# Substitutions in a nanobody designed against Gar1

The target is the H/ACA RNA-protein complex protein Gar1, from Methanosarcinales.

Target sequence: MKRLGTVLHVIHNGILIVRCEGRMKGTWLNSVVLSEELIRLGRVVDIFGPVSRPYCSIKPFKGSKPRIHKLKDRMVYIK

Starting nanobody, numbered sequentially along the chain: EVQLVESGGGLVQAGGSLRLSCVASGILVEDNGMAWYRQPPGNERDWVATILDDYERYADSVKGRFTVSRDNAKNTLYLQMNSLEPEDTATYYCWDQWSDIWGQGTLVTVSS

Folding the sequences together gives this model.
């Protein structure tokens, strides 16, 4: 398990925005994102902002949508 | 078709131990992240433990008392529950997070 970053907020279309830890890595794209409980949240669909400290857009899986609004300020992970 | 069948629930005295099993078909327990949840009477279903690859996570309320594990040869997920408390009384469900399939649950009752 690798730390991806901290959840900042959910935007209107349901996308989860994460402030990522460390330098941008292309291998993050399309990775499955996990909660602190190691529960699947969604996939990274975009990486943007500064290379040294990027943001990731996470598209939630259908079953995760009710839980995503409780994730603000929590760490999320990738395998 | 993915199916999960829990067993091993029952009545146990406080301080006792119980081992739950979740037999899977249609998936391999070794390949997927799987979790245990429980639903106390009259309450919502709560997360208990997750196993994913070599990683395990536990709810604070069960940490140190419960252990999740699996036997890949039997395609079975386990929950070992020690030092049981009346507050552990619930229906316990296994869940495969990739297929989003739940078992039917097994009732655990802890008497004081």
């Amino acid at each position: 398990m690798k730390r991806l970053g901290t959840v900042l907020h959910v935007i209107h279309n349901g996308i989860l925005i994460v402030r990522c830890e460390g330098r941008m890595k292309g291998t993050w794209l399309n990775s499955v994102v996990l909660s602190e409980e190691l529960i699947r949240l969604g996939r990274v669909v975009d990486i943007f902002g500064p290379v040294s400290r990027p943001y990731c857009s996470i598209k939630p899986f259908k079953g995760s949508k009710p839980r995503i609004h409780k994730l603000k300020d929590r760490m999320v992970y990738i395998k | 078709e993915v199916q999960l069948v829990e067993s091993g629930g029952g009545l146990v005295q406080a301080g006792g131990s119980l081992r739950l099993s979740c037999v899977a078909s249609g998936i391999l327990v070794e390949d997927n992240g799987m979790a245990w949840y429980r639903q106390p009477p009259g309450n919502e279903r709560d997360w208990v433990a997750t196993i994913l690859d070599d990683y395990e996570r536990y709810a604070d309320s069960v940490k140190g008392r419960f252990t999740v594990s699996r036997d890949n040869a039997k395609n079975t997920l386990y929950l070992q529950m020690n030092s049981l408390e009346p507050e552990d009384t619930a229906t316990y469900y296994c869940w495969d997070q990739w297929s989003d399939i739940w078992g039917q649950g097994t009732l655990v009752t802890v008497s004081s």

All structures and outcomes here are computed predictions, and none has been tested by experiment.

1. The CDR2 substitutions L52F, Y55V and R57D together rank far worse than the starting design, which remains the running best. In that design, L52 rests against the target's M1, L34 and L38, Y55 hydrogen-bonds to the backbone of M1, and R57 lies along the target's E37 and L38. The variant cannot be placed reliably on Gar1. An aspartate near the acidic E37 may be repelled, and phenylalanine may crowd the leucine's site, but this step cannot separate these effects.

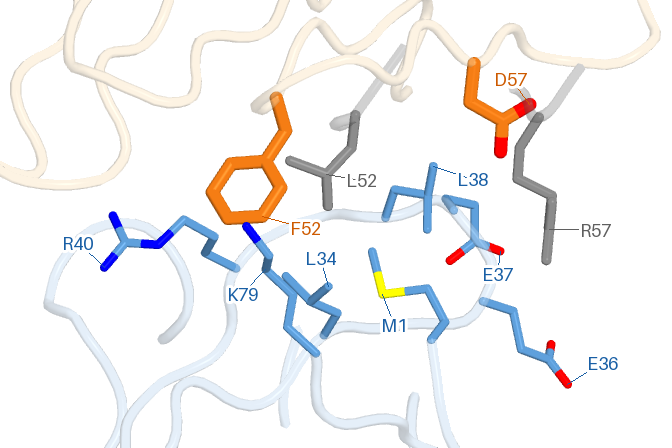
L52F and R57D near Gar1's M1, L34, E37 and L38, with old side chains in gray, new ones in orange and target residues in blue. Only one of the repeated predictions is pictured each time, with dashes for its possible hydrogen bonds; only those that persist from model to model count as bonds in the text.

2. With Y55D and E56L in CDR2 and W98F in CDR3, the design ranks better and becomes the running best. Position 55 gives up its hold on the target's M1, and D55 and L56 only graze the target's L38. F98 lies against Gar1's R40 as the tryptophan did, keeping an aromatic ring beside the arginine. Elsewhere, the framework residue E44 gains a salt bridge to the target's K70. The hydrogen bond to M1 appears dispensable, although no single substitution can be credited with the gain.

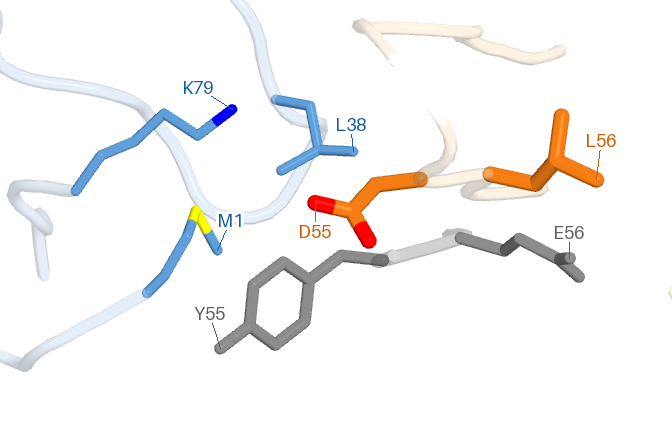
Y55D and E56L, with the target's M1, L38 and K79.

3. Adding L28N and N32K in CDR1 and S99N in CDR3 gives a design that ranks better, and all three are carried forward. None of these positions makes a lasting contact with Gar1 before or after the change, so the contacts do not explain the improvement.

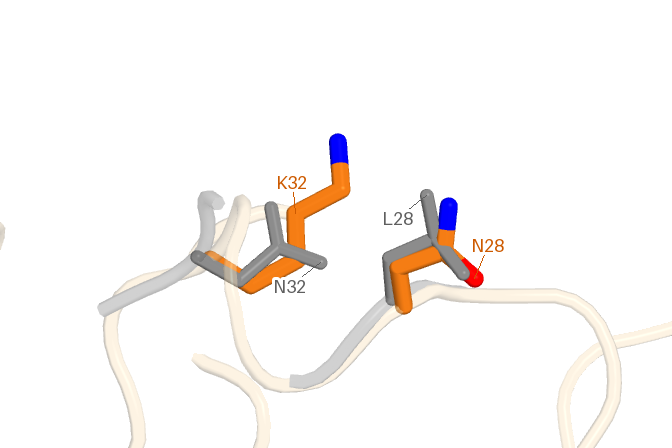
L28N and N32K, with no target residue near enough to show.

4. The combination of D55Q in CDR2 with Q97M and F98E in CDR3 ranks far worse than the running best. The binder's Q97 had hydrogen-bonded to the backbone of the target's L38 and R40, and both Q97 and F98 had leaned on R40. The variant sits differently, with M97 against the target's L29, E98 just brushing it and Q55 making no stable contact. Methionine lacks the amide that lets glutamine both donate and accept hydrogen bonds, which may help explain the move.

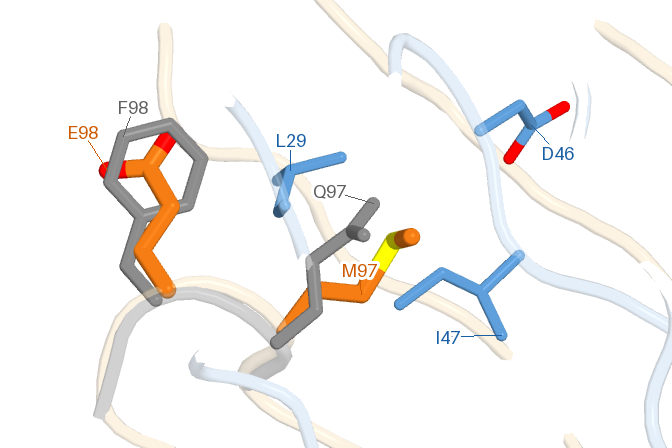
Q97M and F98E near the target's L29, D46 and I47, with the earlier binder superimposed.

5. L52W and R57Y in CDR2, made along with D100E in CDR3, rank far worse and are dropped. In the running best, L52 meets the target's L34 and L38, R57 meets E37 and L38, and D100 sits against the target's helical G63. No dependable arrangement of the complex emerges afterwards. Two aromatic rings may fit poorly around L38, though the longer acid at position 100 could also contribute.

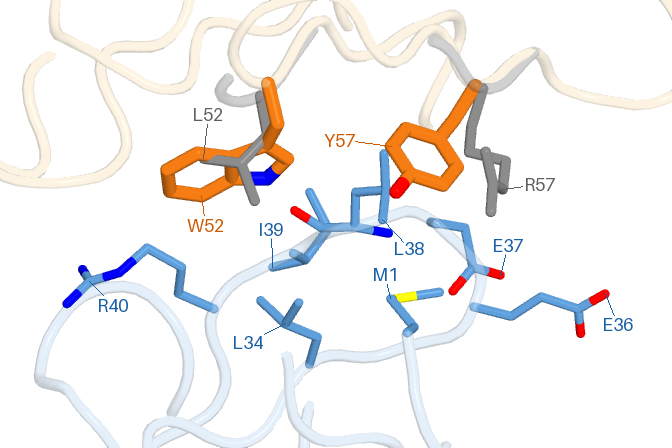
L52W and R57Y overlaid on the earlier complex, near Gar1's L34, E37 and L38.

6. A variant carrying L56A, R57F and F98Y ranks far worse, leaving the running best in place. Its position on the target is uncertain. The binder's L56 had only skimmed the target's L38, so the fuller contacts of R57 and F98 are likelier sources of the loss. Phenylalanine at 57 removes a flexible, positively charged neighbor of the target's E37, while tyrosine at 98 adds a hydroxyl to the ring that had met R40.

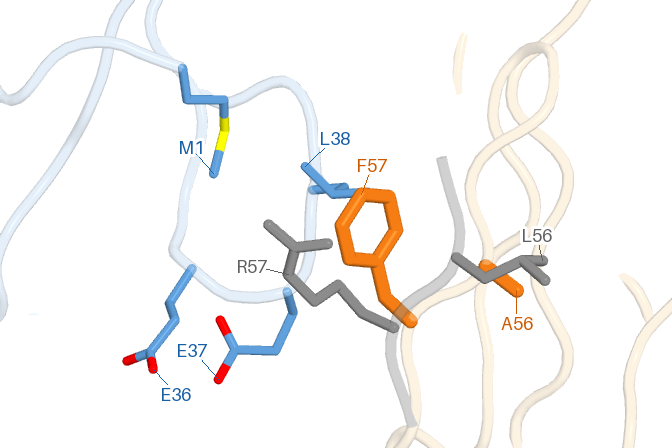
R57F and L56A overlaid on the earlier complex, beside the target's E36, E37 and L38.

7. Together, D55W, Q97F and F98G rank far worse and are not kept. The prediction no longer settles on a way of docking. Phenylalanine cannot reproduce the side-chain hydrogen bonds from Q97 to the target's backbone, and glycine has no side chain to lay against the target's R40. Either loss could matter, as could the bulk of tryptophan where D55 had lightly touched Gar1's L38 and K79.

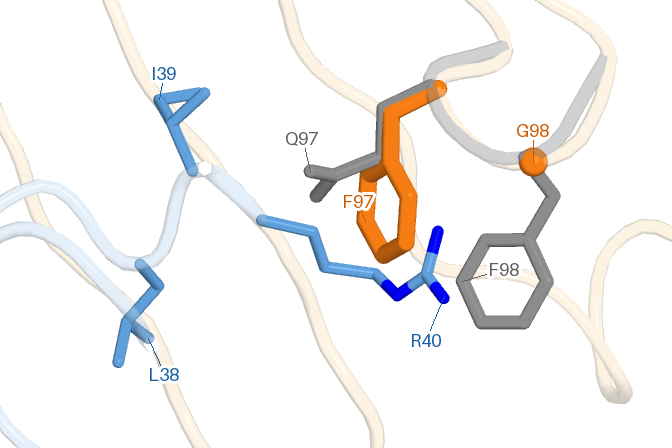
Q97F and F98G overlaid on the earlier complex, with the target's L38, I39 and R40.

8. The single CDR1 substitution E30R ranks about the same, and the running best keeps its glutamate. Neither side chain engages Gar1 consistently, which probably explains why even a reversal of charge makes so little difference.

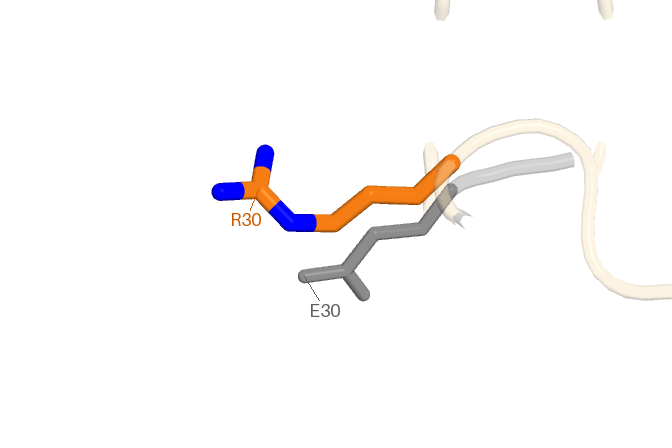
E30R, with no Gar1 residue close enough to be drawn.

9. On its own, L52I ranks far worse, so leucine stays. The leucine nestles against the target's L34, on a strand, and L38, in a loop. Isoleucine keeps L38 but loses L34 and meets R40 instead. The two side chains are equal in size and similarly hydrophobic, but isoleucine branches closer to the backbone. This suggests that the site reads shape, and that a nonpolar side chain is not enough unless it fits against both target leucines.

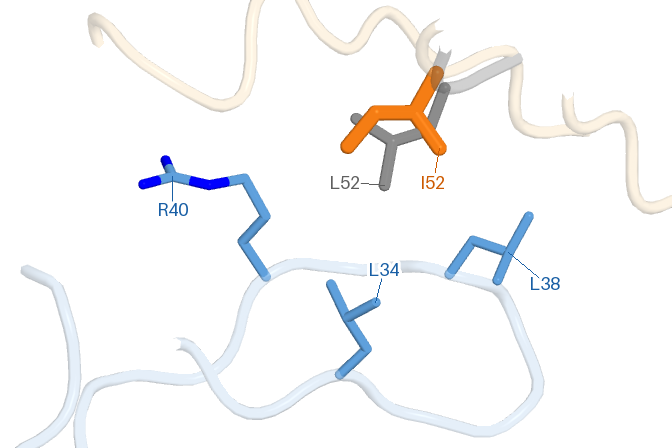
L52I among the target's L34, L38 and R40.

10. Q97Y, also made alone, ranks far worse and is set aside. The glutamine had linked CDR3 to the backbone of the target's L38 and R40, whereas the tyrosine variant has no trustworthy placement. Tyrosine can form hydrogen bonds, but its hydroxyl sits at the far end of a rigid ring. Because backbone groups have little freedom to adjust to a partner, the reach and geometry of the glutamine amide probably matter here.

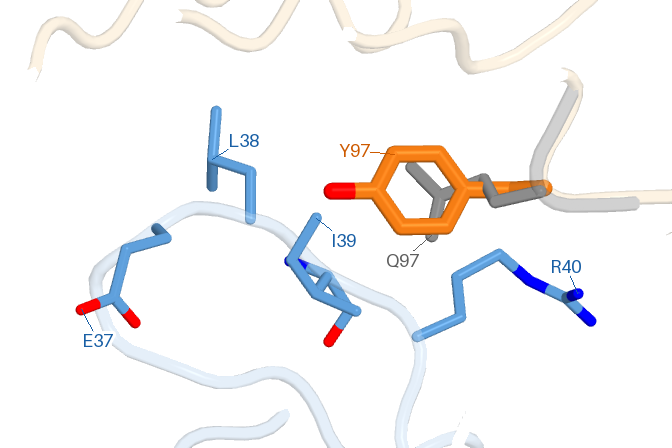
Q97Y overlaid on the earlier complex, alongside Gar1's E37, L38, I39 and R40.

11. The design ranks far worse with T50S in CDR2 and F98M and D100G in CDR3, and none is retained. The binder's T50 had hydrogen-bonded to the backbone of the target's E37 while touching L38, and F98 and D100 had rested on the target's R40 and G63, respectively. The new complex is too uncertain for its contacts to be read. Serine keeps the hydroxyl but loses a methyl, methionine has no ring and glycine no side chain, so several losses of packing may add up.

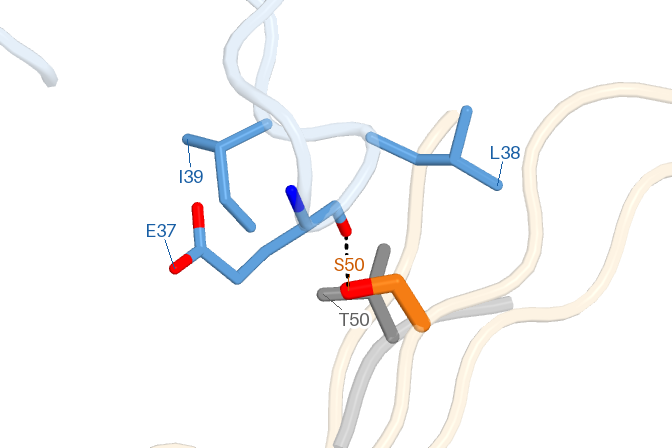
T50S beside the target's E37, L38 and I39.

12. R57P ranks far worse than the running best, which keeps its arginine. That side chain had stretched along the target's E37 and L38, and without it the binder finds no well-defined position. Proline removes both length and positive charge, features also missing from the aspartate, tyrosine and phenylalanine tried here. It may distort the binder's backbone as well, so this step does not show that charge alone is responsible.

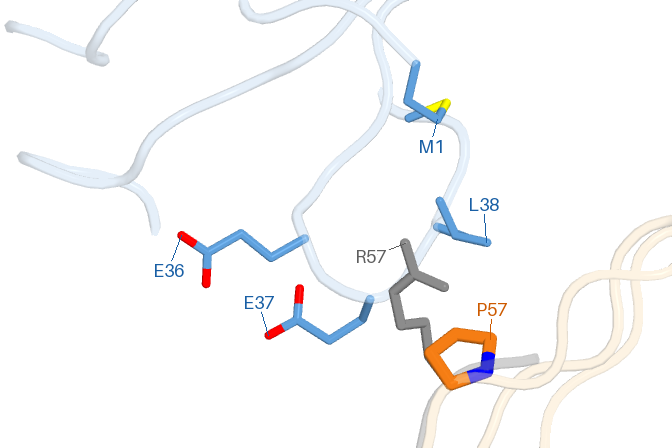
R57P, with the target's M1, E36, E37 and L38.

13. Combining D53H, R57Q and F98L yields a variant that ranks far worse and is discarded. Its docking is unresolved. Histidine removes the negative charge with which D53 had formed a salt bridge to the target's K79, glutamine removes the positive charge near the target's E37, and leucine replaces the ring against R40. Poorer charge pairing is a plausible cause, but the three effects are entangled.

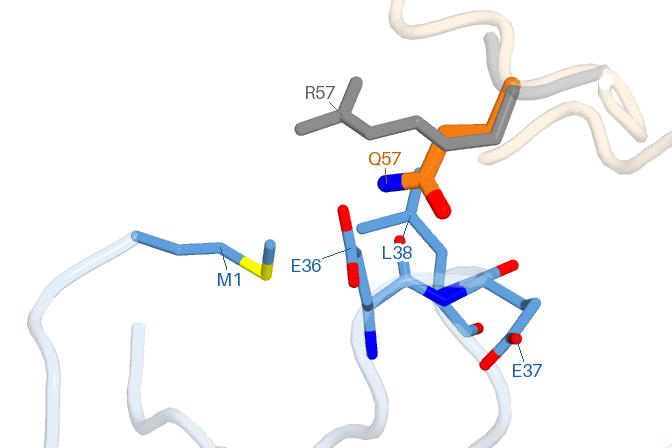
R57Q overlaid on the earlier complex, near Gar1's E36, E37 and L38.

14. With L52P alone, the design ranks far worse, and the running best is unchanged. The leucine's fit against the target's L34 and L38 gives way to a complex that cannot be modelled with confidence. Proline is probably too short to span those residues and may also bend CDR2. Like the isoleucine result, this points to a need for leucine's particular shape.

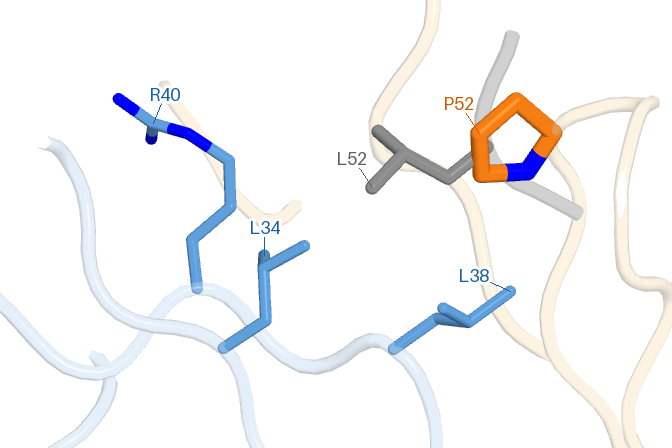
L52P overlaid on the earlier complex, with the target's L34, L38 and R40.

15. D31L in CDR1 ranks better and joins the running best. Neither the aspartate nor the leucine holds a contact with Gar1. The gain belongs to this one substitution, but the interface contacts offer no reason for it.

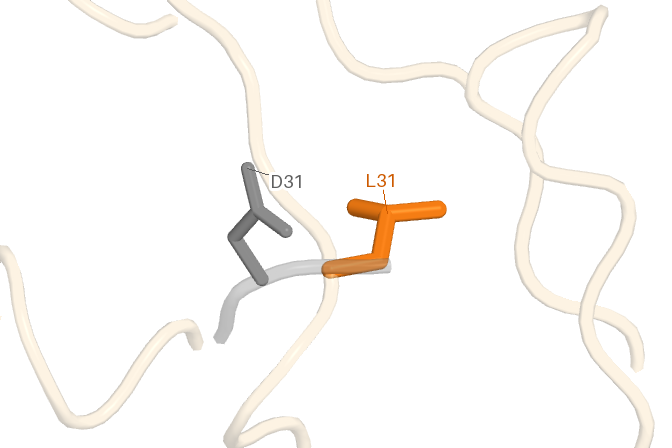
D31L with the earlier binder superimposed and no target residue close enough to show.

16. A35W in CDR1, D55W in CDR2 and Q97Y in CDR3 together rank far worse and are not adopted. A35 and D55 had made only glancing contact with the target's I39 and L38, respectively, while Q97 had supplied its hydrogen bonds to the target's backbone. No reliable placement is found for the variant. Q97Y was very costly alone in step 10 and may suffice to explain the result, which leaves the effect of the two tryptophans unknown.

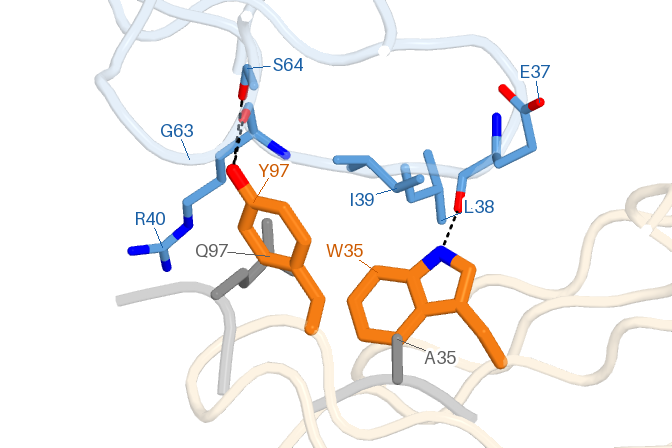
Q97Y and A35W, with the target's L38, I39, R40 and G63.

The best design overall is the one from step 15, carrying L28N, D31L, N32K, Y55D, E56L, W98F and S99N. It ranks far better than the starting design, and its interface is predicted with confidence.

Final sequence: EVQLVESGGGLVQAGGSLRLSCVASGINVELKGMAWYRQPPGNERDWVATILDDDLRYADSVKGRFTVSRDNAKNTLYLQMNSLEPEDTATYYCWDQFNDIWGQGTLVTVSS

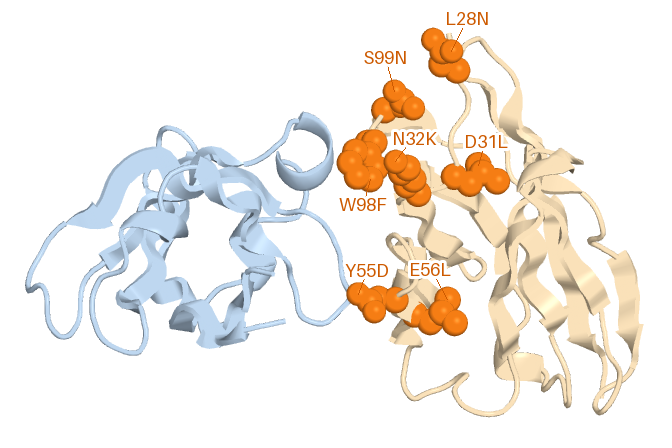
The whole final complex, with Gar1 in pale blue, the nanobody in pale orange and the side chains that differ from the start as orange spheres.

The predictions favor a binder that grips Gar1's loop from E37 to R40 through both backbone hydrogen bonds and close packing. The clearest preferences are for leucine at binder position 52, fitted against the target's L34 and L38, and glutamine at 97, bonded to the backbone of L38 and R40. Arginine is favored at 57, along the target's E37 and L38, although only proline was tried there in isolation. At 98, phenylalanine or tryptophan provides a ring against R40, and the other residues tried there all came with additional interface changes.

Around this core, the binder's T50 hydrogen-bonds to the backbone of the target's E37, W47 rests on E37, W95 covers I39 and G63, and D100 also meets G63. The binder's acidic D53 and E44 pair with the target's K79 and K70, respectively. These contacts are present in the best model, but none was tested by a single substitution.

The predictions disfavor reshaping L52, even to its isomer, trading the amide of Q97 for an aromatic or nonpolar group, and giving up R57. They favor leaving those residues intact and varying the periphery, since all the retained substitutions except W98F lie at positions that end up touching Gar1 lightly or not at all.